A glutamate stands beside a patch of leucine and methionine on a helix of the target, a TOG domain-containing protein from Percomorphaceae. Its negative charge borders a hydrophobic surface, so a binder meets two kinds of chemistry within about one helical turn.

The target sequence is: MGDDSEWMKLPIDQKCEHKVWKARLNGYEEALKLFQRIEDEKSPEWGKYLGLIKRFVTDSNAVAQLKGLEAALAFVENAHVAGKTTGEVVSGVVTKVFNQPKARAKELGMDICLMYMEIEKAEVVQDELLKGLDNKNPKIVVAFHSTKEFHRIPMQTHKEGNFPAVSEILIIEMD

The starting design is a minibinder of 63 residues in two helices: NRPKMIHKAQGKIAQIRLKRYEKAKKAYKGSKKDKKKLKKNKKRLEKAAKRLKKAYKAYKASQ

In silico complex, binder last:
Amino acid sequence: MGDDSEWMKLPIDQKCEHKVWKARLNGYEEALKLFQRIEDEKSPEWGKYLGLIKRFVTDSNAVAQLKGLEAALAFVENAHVAGKTTGEVVSGVVTKVFNQPKARAKELGMDICLMYMEIEKAEVVQDELLKGLDNKNPKIVVAFHSTKEFHRIPMQTHKEGNFPAVSEILIIEMD
Amino acid sequence: NRPKMIHKAQGKIAQIRLKRYEKAKKAYKGSKKDKKKLKKNKKRLEKAAKRLKKAYKAYKASQ
Repeated sequence: MGDDSEWMKLPIDQKCEHKVWKARLNGYEEALKLFQRIEDEKSPEWGKYLGLIKRFVTDSNAVAQLKGLEAALAFVENAHVAGKTTGEVVSGVVTKVFNQPKARAKELGMDICLMYMEIEKAEVVQDELLKGLDNKNPKIVVAFHSTKEFHRIPMQTHKEGNFPAVSEILIIEMD
Repeated sequence: NRPKMIHKAQGKIAQIRLKRYEKAKKAYKGSKKDKKKLKKNKKRLEKAAKRLKKAYKAYKASQ
């Protein structure tokens, strides 16, 4: 193992590519915080990570991969350019995440695919998922859940300030 | 069947956006003592609310 102080000073994107898994884990942790911190969806800073998101979800180290999945989800949720990574990241999730036993990793992988479906045509994402069905991967089939009955949130939950009207926001439960 | 799968996916997307909205609302309410954080969290809450409204509209449209 290398000296931790050697990689600790590296930029976030370089940590995410490091040969030492602890450096990659730290890079993913910092990337997650950065992705949640960037307010402008069109910031050029997102572009630094376009080539890295596949690595986040396909990391060979299970501890690093789990944090990488969290950071990748934050990237897809917030970056205007995230759609440029749809094919490679969804393919990486299908091949490296849905086949493993850890429920948390599979949940994150599913959320990533869902966020891609929000920003891309759903058919693009669904076709990548269906490739697993053609390879007889049953984990893809259980990725969707049924929808439960919904309850309306009263308007007075937003009576303090200039928030959007709550009557247009419903609680949605899924089976 | 593809239409039913898309409808279920839109429902899950809306639920994710609802969770993000509730988190942003909690952060905004918890930051009232820090004027800099309050301003930032207000913008984030408004953005999360817009995203949730869009996701819910897409869910309804996919029926």

All structures and effects described here are computed predictions, and none is confirmed by experiment.

That glutamate is the target's Glu118, and the patch is Leu114, Met115 and Met117. The binder's first helix lays Ala9, Lys12, Ile13 and Ile16 against the patch, while its Arg17 forms a salt bridge with Glu118. Each trial mutates the baseline, meaning the best binder so far.

Trial 1 examines A9D with L52E. Predicted binding to the target is greatly diminished. In the baseline, the binder's Ala9 rests against target Met117, and Leu52 of its second helix against target Ile169. The variant cannot be placed reliably. Both mutations put a carboxylate against a hydrophobic side chain, and the cost of stripping water from a charge is a plausible cause.

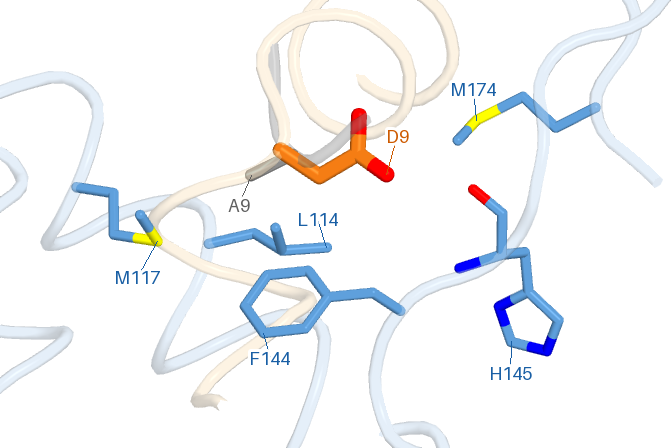
A9D on the earlier pose, with the old side chain gray, the new one orange, and target Leu114, Met117 and Phe144 among the residues in blue. In every panel, a dashed line is a polar contact in that particular model; the description keeps to bonds found in a majority of the models.

In trial 2, the G11H and A55Y variant is predicted to bind far less avidly than the baseline. The binder's Gly11 has no stable partner, and its Ala55 only grazes target Glu118. The larger rings may lack room, but with no dependable pose for the variant, this remains a guess.

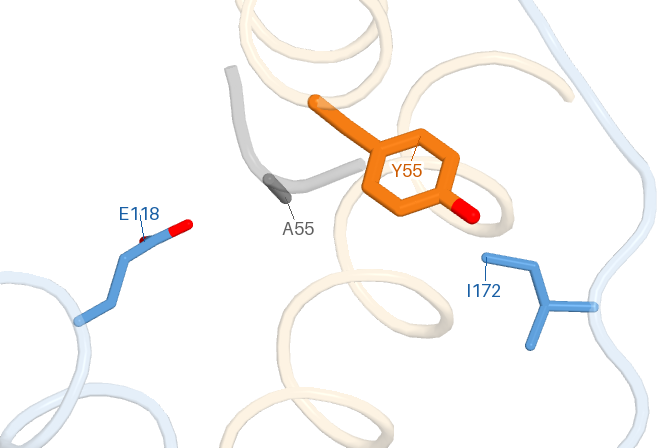
A55Y on the earlier pose, near target Glu118 and Ile172.

Trial 3 introduces M5L and K43D. Of baseline and variant, the better predicted binder is the baseline, by far. The binder's Met5 lies against target Phe144, and its Lys43 brushes target Glu39. The variant finds no convincing placement. Branched leucine may fit less well than flexible methionine, or aspartate may repel the glutamate.

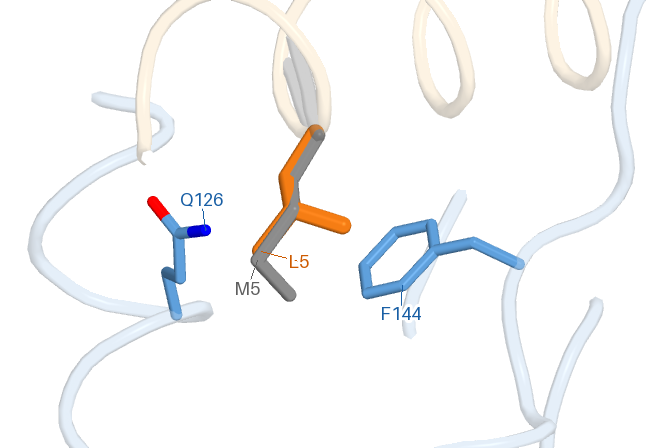
M5L on the earlier pose, near target Gln126 and Phe144.

In trial 4, the binder with I13L and R51L is expected to bind much less avidly than the baseline. Binder Ile13 touches the whole patch and target Glu118. Binder Arg51 forms a salt bridge with target Glu41 and hydrogen bonds to target Asn78 and the Glu77 backbone. Leucine cannot make those polar bonds, and at position 13 it moves a branch point within close packing. Either could explain why the variant's pose is uncertain.

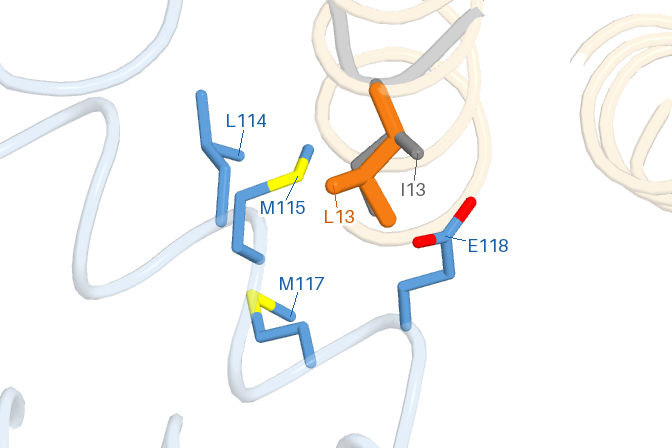
I13L on the earlier pose, among target Leu114, Met115, Met117 and Glu118.

With K8R and R17E in place in trial 5, predicted binding falls. The binder's Arg17 originally holds target Glu118 and the Glu77 backbone. The variant docks differently, with its Glu17 hydrogen bonding to target Gln126 and its Arg8, replacing a lightly engaged lysine, taking over Glu118. The reversed charge probably disfavors the original arrangement.

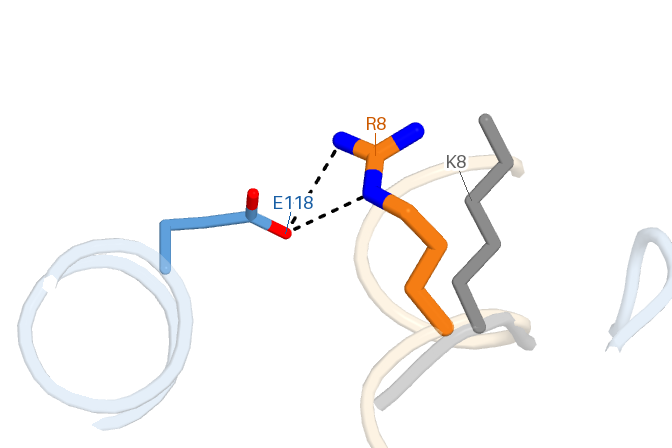
K8R and target Glu118, with the old binder laid onto the new pose.

Trial 6 examines K8L with K12G. Predicted binding is enhanced, and this variant becomes the baseline. The binder's Lys8 skims target residues Phe144 to Thr147, and Leu8 still touches that stretch only lightly. Binder Gly12 gives up most of the lysine's packing against target Leu114. These contacts do not explain the gain, though shedding two charges near hydrophobic surface may help the binder settle into its shifted pose.

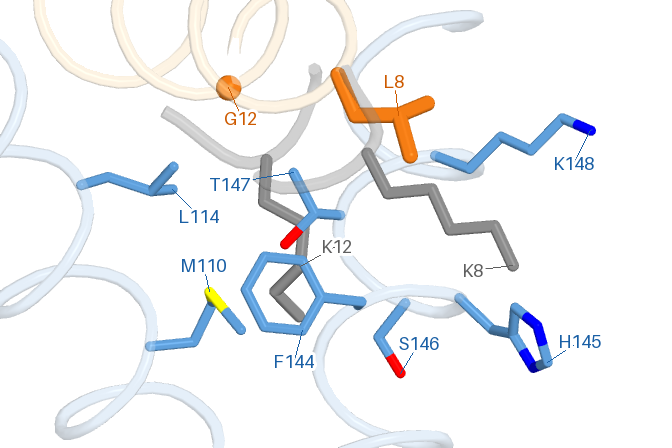
K8L and K12G, near target Leu114, Phe144 and Thr147.

In trial 7, the L52F and K53E variant is predicted to bind more avidly than the baseline, and both mutations are carried forward. After the previous shift, neither position has a stable partner. Now the pose adjusts again, binder Phe52 meets target Val166, and binder Glu53 hydrogen bonds to target Ser167. The binder's Arg2 also gains a hydrogen bond to target Gln126. A larger hydrophobic group and a hydrogen bond acceptor seem to anchor the second helix, although their shares cannot be separated.

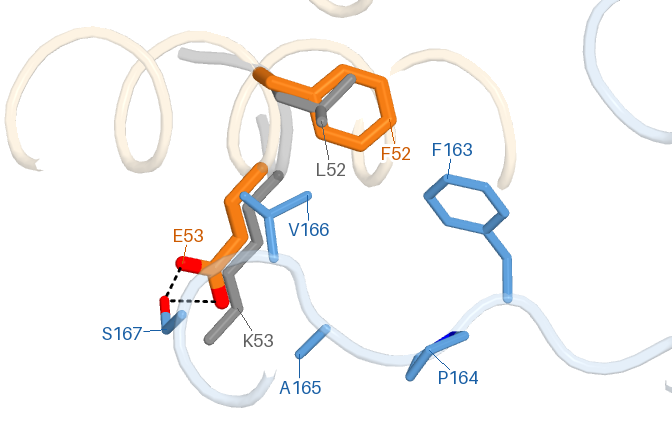
L52F and K53E, near target Phe163, Val166 and Ser167.

Trial 8 introduces I6V and L45V. Neither baseline nor variant is clearly the better predicted binder, so the baseline stays. As the pose shifts, binder position 6 trades a light touch on target Gln126 for one on Ala122, and position 45 moves from target Met174 to Phe163. One hydrophobic contact apparently substitutes for another.

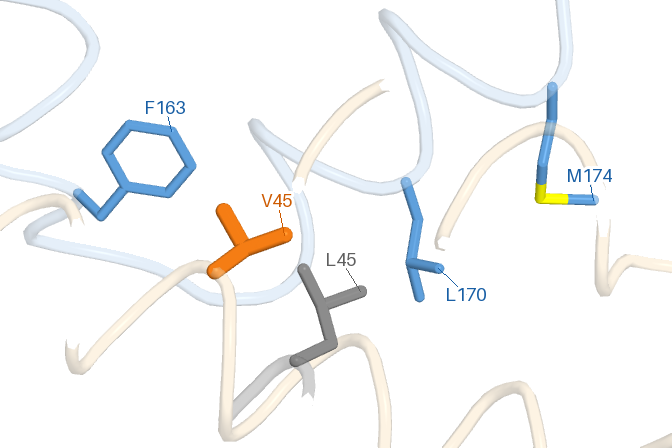
L45V, near target Phe163, Leu170 and Met174.

In trial 9, the binder with A9E and E53D is expected to bind far less avidly than the baseline. Its Glu9 loses alanine's packing against target Met117, and its shorter Asp53 loses the bond to target Ser167. The shift also separates binder Gln15 from target Phe150. As in trial 1, an acid at position 9 seems ill suited to the patch, though it is not tested alone in either case.

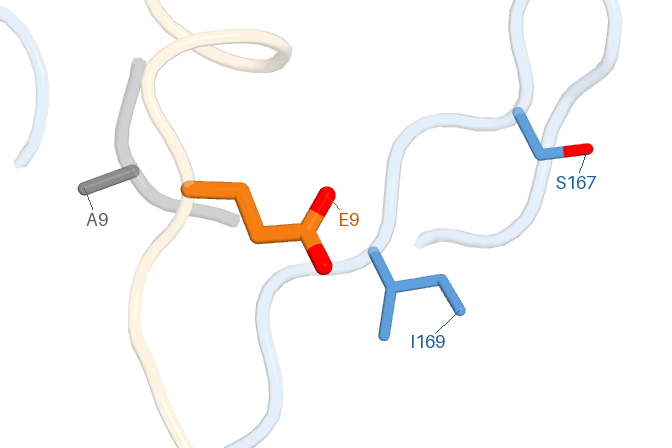
A9E near target Ser167 and Ile169, with the old binder laid onto the new pose.

With I16V and E53S in place in trial 10, predicted binding drops. Binder Val16 keeps target Asp111 and Met115 but loses Leu114, and binder Ser53 makes no bond to target Ser167. Both side chains may simply be too short. The pose shifts, and the binder's Arg2, Gln15 and Arg44 each lose an interaction too.

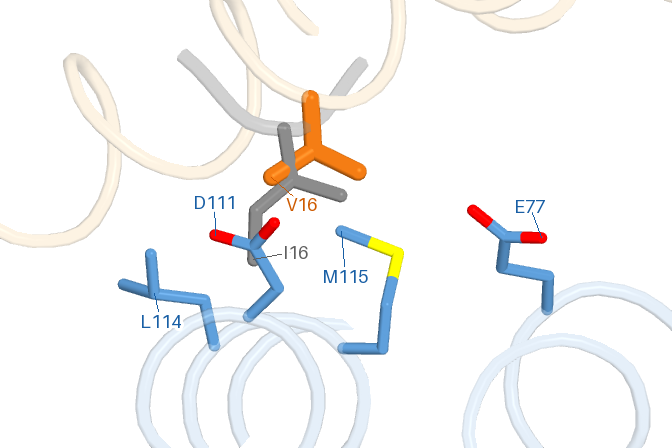
I16V, among target Glu77, Asp111, Leu114 and Met115.

Trial 11 examines R17Q with F52L. Predicted binding is sharply diminished, and no trustworthy pose emerges. Neutral glutamine cannot reproduce the salt bridge from binder Arg17 to target Glu118, while leucine removes the ring that reaches target Val166. Losing a hold on each helix may account for the size of the effect.

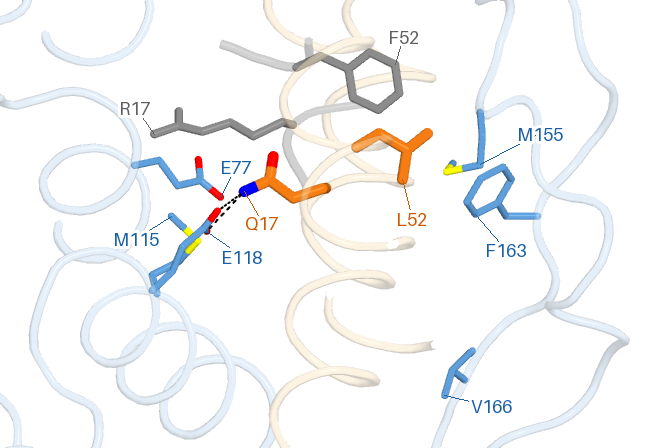
R17Q and F52L, near target Glu77, Glu118, Phe163 and Val166.

In trial 12, the R2K and A55G variant is predicted to bind much less avidly than the baseline. Binder Arg2 bonds to target Gln126 and Asp127, whereas Lys2 merely brushes Gln126, suggesting that charge cannot replace arginine's broad hydrogen bonding group. Binder Gly55 loses a faint contact with target Glu118 and may loosen the helix. Elsewhere, binder Ile13 leaves target Met117, although binder Arg44 gains a bond to the backbone of target Gln36.

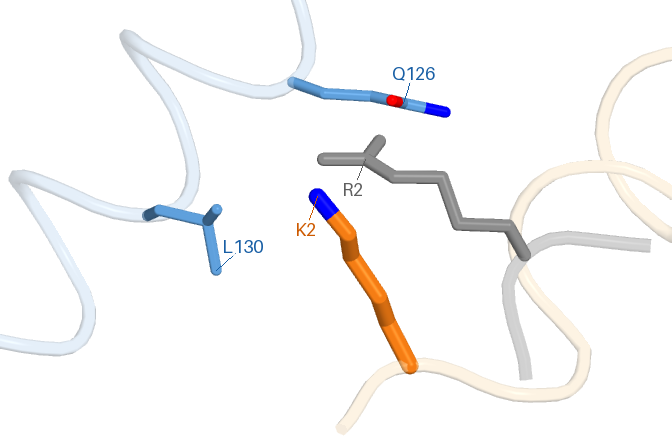
R2K near target Gln126 and Leu130, with the old binder laid onto the new pose.

Trial 13 introduces R51N and F52L. Of the two designs, the baseline is predicted to be much the better binder. Binder Arg51 reaches target Glu41 and Asn78, and binder Phe52 reaches target Val166, but neither replacement keeps a steady contact. Binder Lys47 also slips off Glu41. The shorter side chains probably leave this part of the second helix poorly attached.

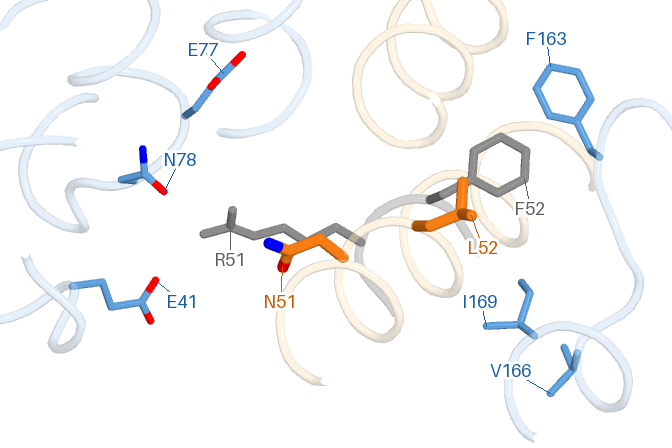
R51N and F52L, near target Glu41, Asn78 and Val166.

In trial 14, the binder with I13V and A49M is expected to bind less avidly than the baseline. Its Val13 retains target Leu114 and Glu118 but loses both methionines of the patch. Binder position 49 moves from target Leu170 to Phe163 and Pro164, and the shifted pose adds other packing against target Phe163 and Phe150. These additions apparently fail to make up for thinner coverage of the patch.

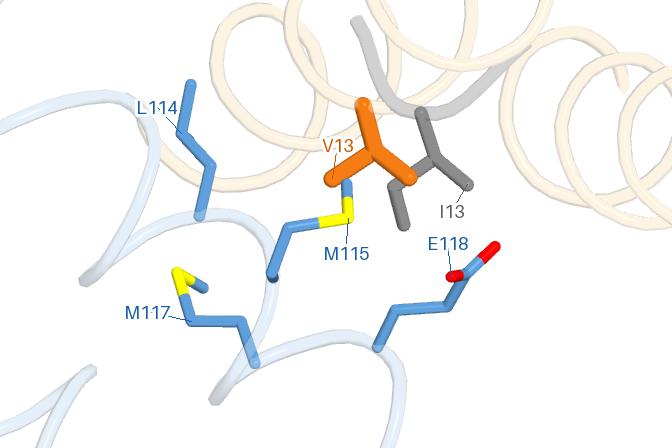
I13V, among target Leu114, Met115, Met117 and Glu118.

With M5Q and R51W in place in trial 15, predicted binding falls steeply. Binder position 5 has little target contact in either design. Binder Trp51 only skims target Glu41 and Glu118, giving up arginine's salt bridge and hydrogen bond, and the first helix shifts toward target Phe163 and Pro164. Bulk seems a poor substitute for charge at position 51.

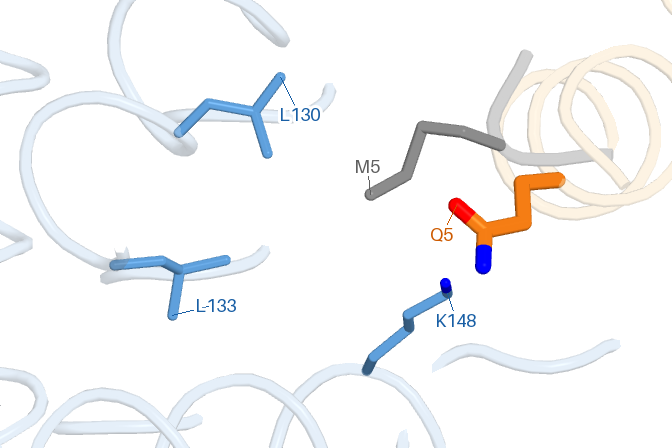
M5Q, near target Leu130, Leu133 and Lys148.

Trial 16 examines I6L with K29Y. Predicted binding is diminished. Binder Leu6 gains packing against target Met117 and Ala122, but binder Ile13 loses Met117 as the pose shifts. Binder Tyr29 cannot keep the lysine's salt bridge to target Glu173. These losses may outweigh the gains, which include packing against target Phe150 and Met155.

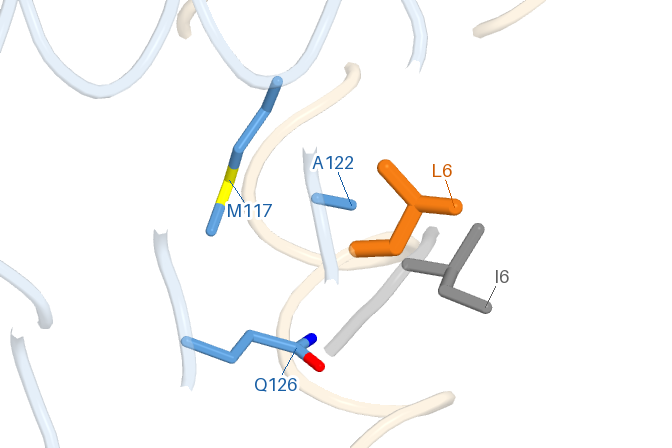
I6L, near target Met117, Ala122 and Gln126.

In trial 17, the Y21F and E53S variant is predicted to bind less avidly than the baseline. Binder Phe21 loses tyrosine's contact with target Ile169, and binder Ser53 again misses target Ser167. The first helix gains packing near its start, but its Arg2 loses the bond to target Gln126 and its Ile13 leaves target Met117. Since E53S also accompanies the decline in trial 10, the missing tyrosine hydroxyl need not be responsible.

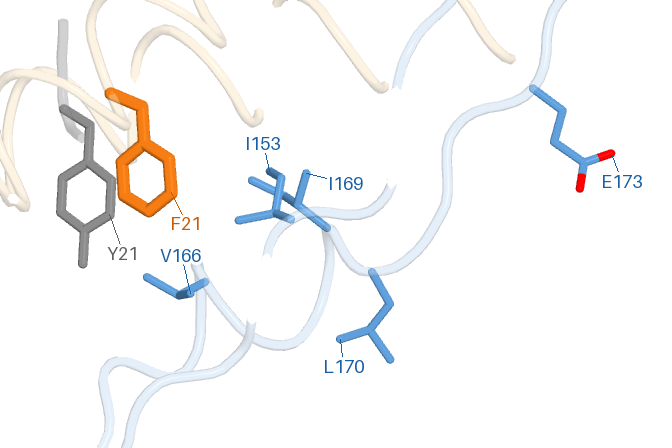
Y21F, near target Ile153, Ile169 and Glu173.

Trial 18 introduces P3A and K23E. Neither design is predicted to bind appreciably better, and the baseline is kept. Binder position 3 has no steady partner before or after, and binder Glu23 loses only a glancing contact with target Gln36. Such peripheral positions seem to tolerate even a charge reversal.

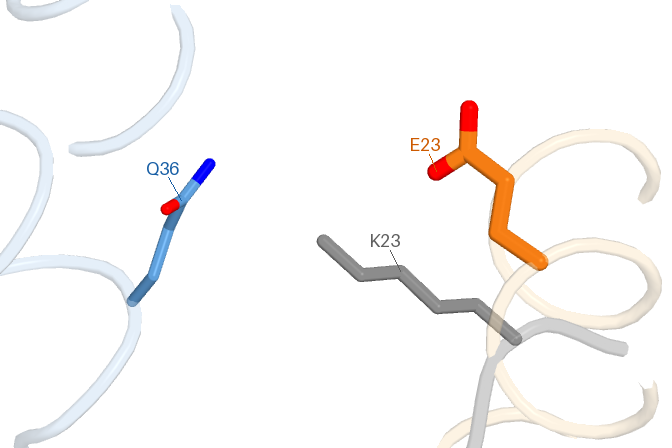
K23E, near target Gln36.

In trial 19, the binder with K23E and R44K is expected to bind about as avidly as the baseline, which stays. Its Glu23 again lacks a partner, and its Lys44 loses arginine's salt bridge to target Glu39. Neighboring binder Lys43 takes up that bridge, which may compensate, even though binder Gln15 leaves target Phe150.

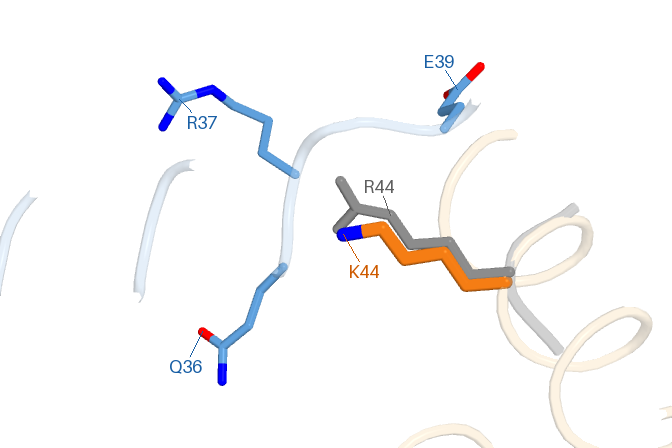
R44K, near target Gln36, Arg37 and Glu39.

The best design overall comes from trial 7. It carries K8L, K12G, L52F and K53E, has a confidently modelled interface, and is predicted to bind far better than the start.

Its sequence is: NRPKMIHLAQGGIAQIRLKRYEKAKKAYKGSKKDKKKLKKNKKRLEKAAKRFEKAYKAYKASQ

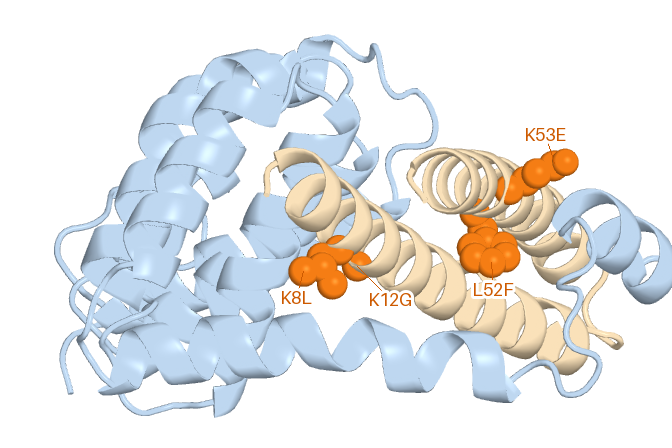
The final complex, with the target pale blue, the binder pale orange, and side chains that differ from the start as orange spheres.

The predictions favor a first helix that covers the target's hydrophobic patch with a small Ala9 and with Ile13 and Ile16, accompanied by Leu8 and Gly12 in place of lysines. In the final pose, binder Leu8 rests against target His151. Around this core, they favor positive side chains facing the target's acids: binder Arg2 to Asp127, Arg17 to Glu118, Arg20 to Glu77, Lys29 to Glu173 and Arg51 to Glu41. On the second helix, they favor an aromatic Phe52 against target Val166 and a Glu53 long enough to reach target Ser167.

Because the mutations come in pairs, these preferences are inferences. On that evidence, a binder should avoid acids at positions 9 and 17, shorter side chains at 13, 16, 52 and 53, and the loss of arginine at 2, 17 or 51. Binder positions 3 and 23, and conservative changes at 44 and 45, appear to offer room for variation at little cost to predicted binding.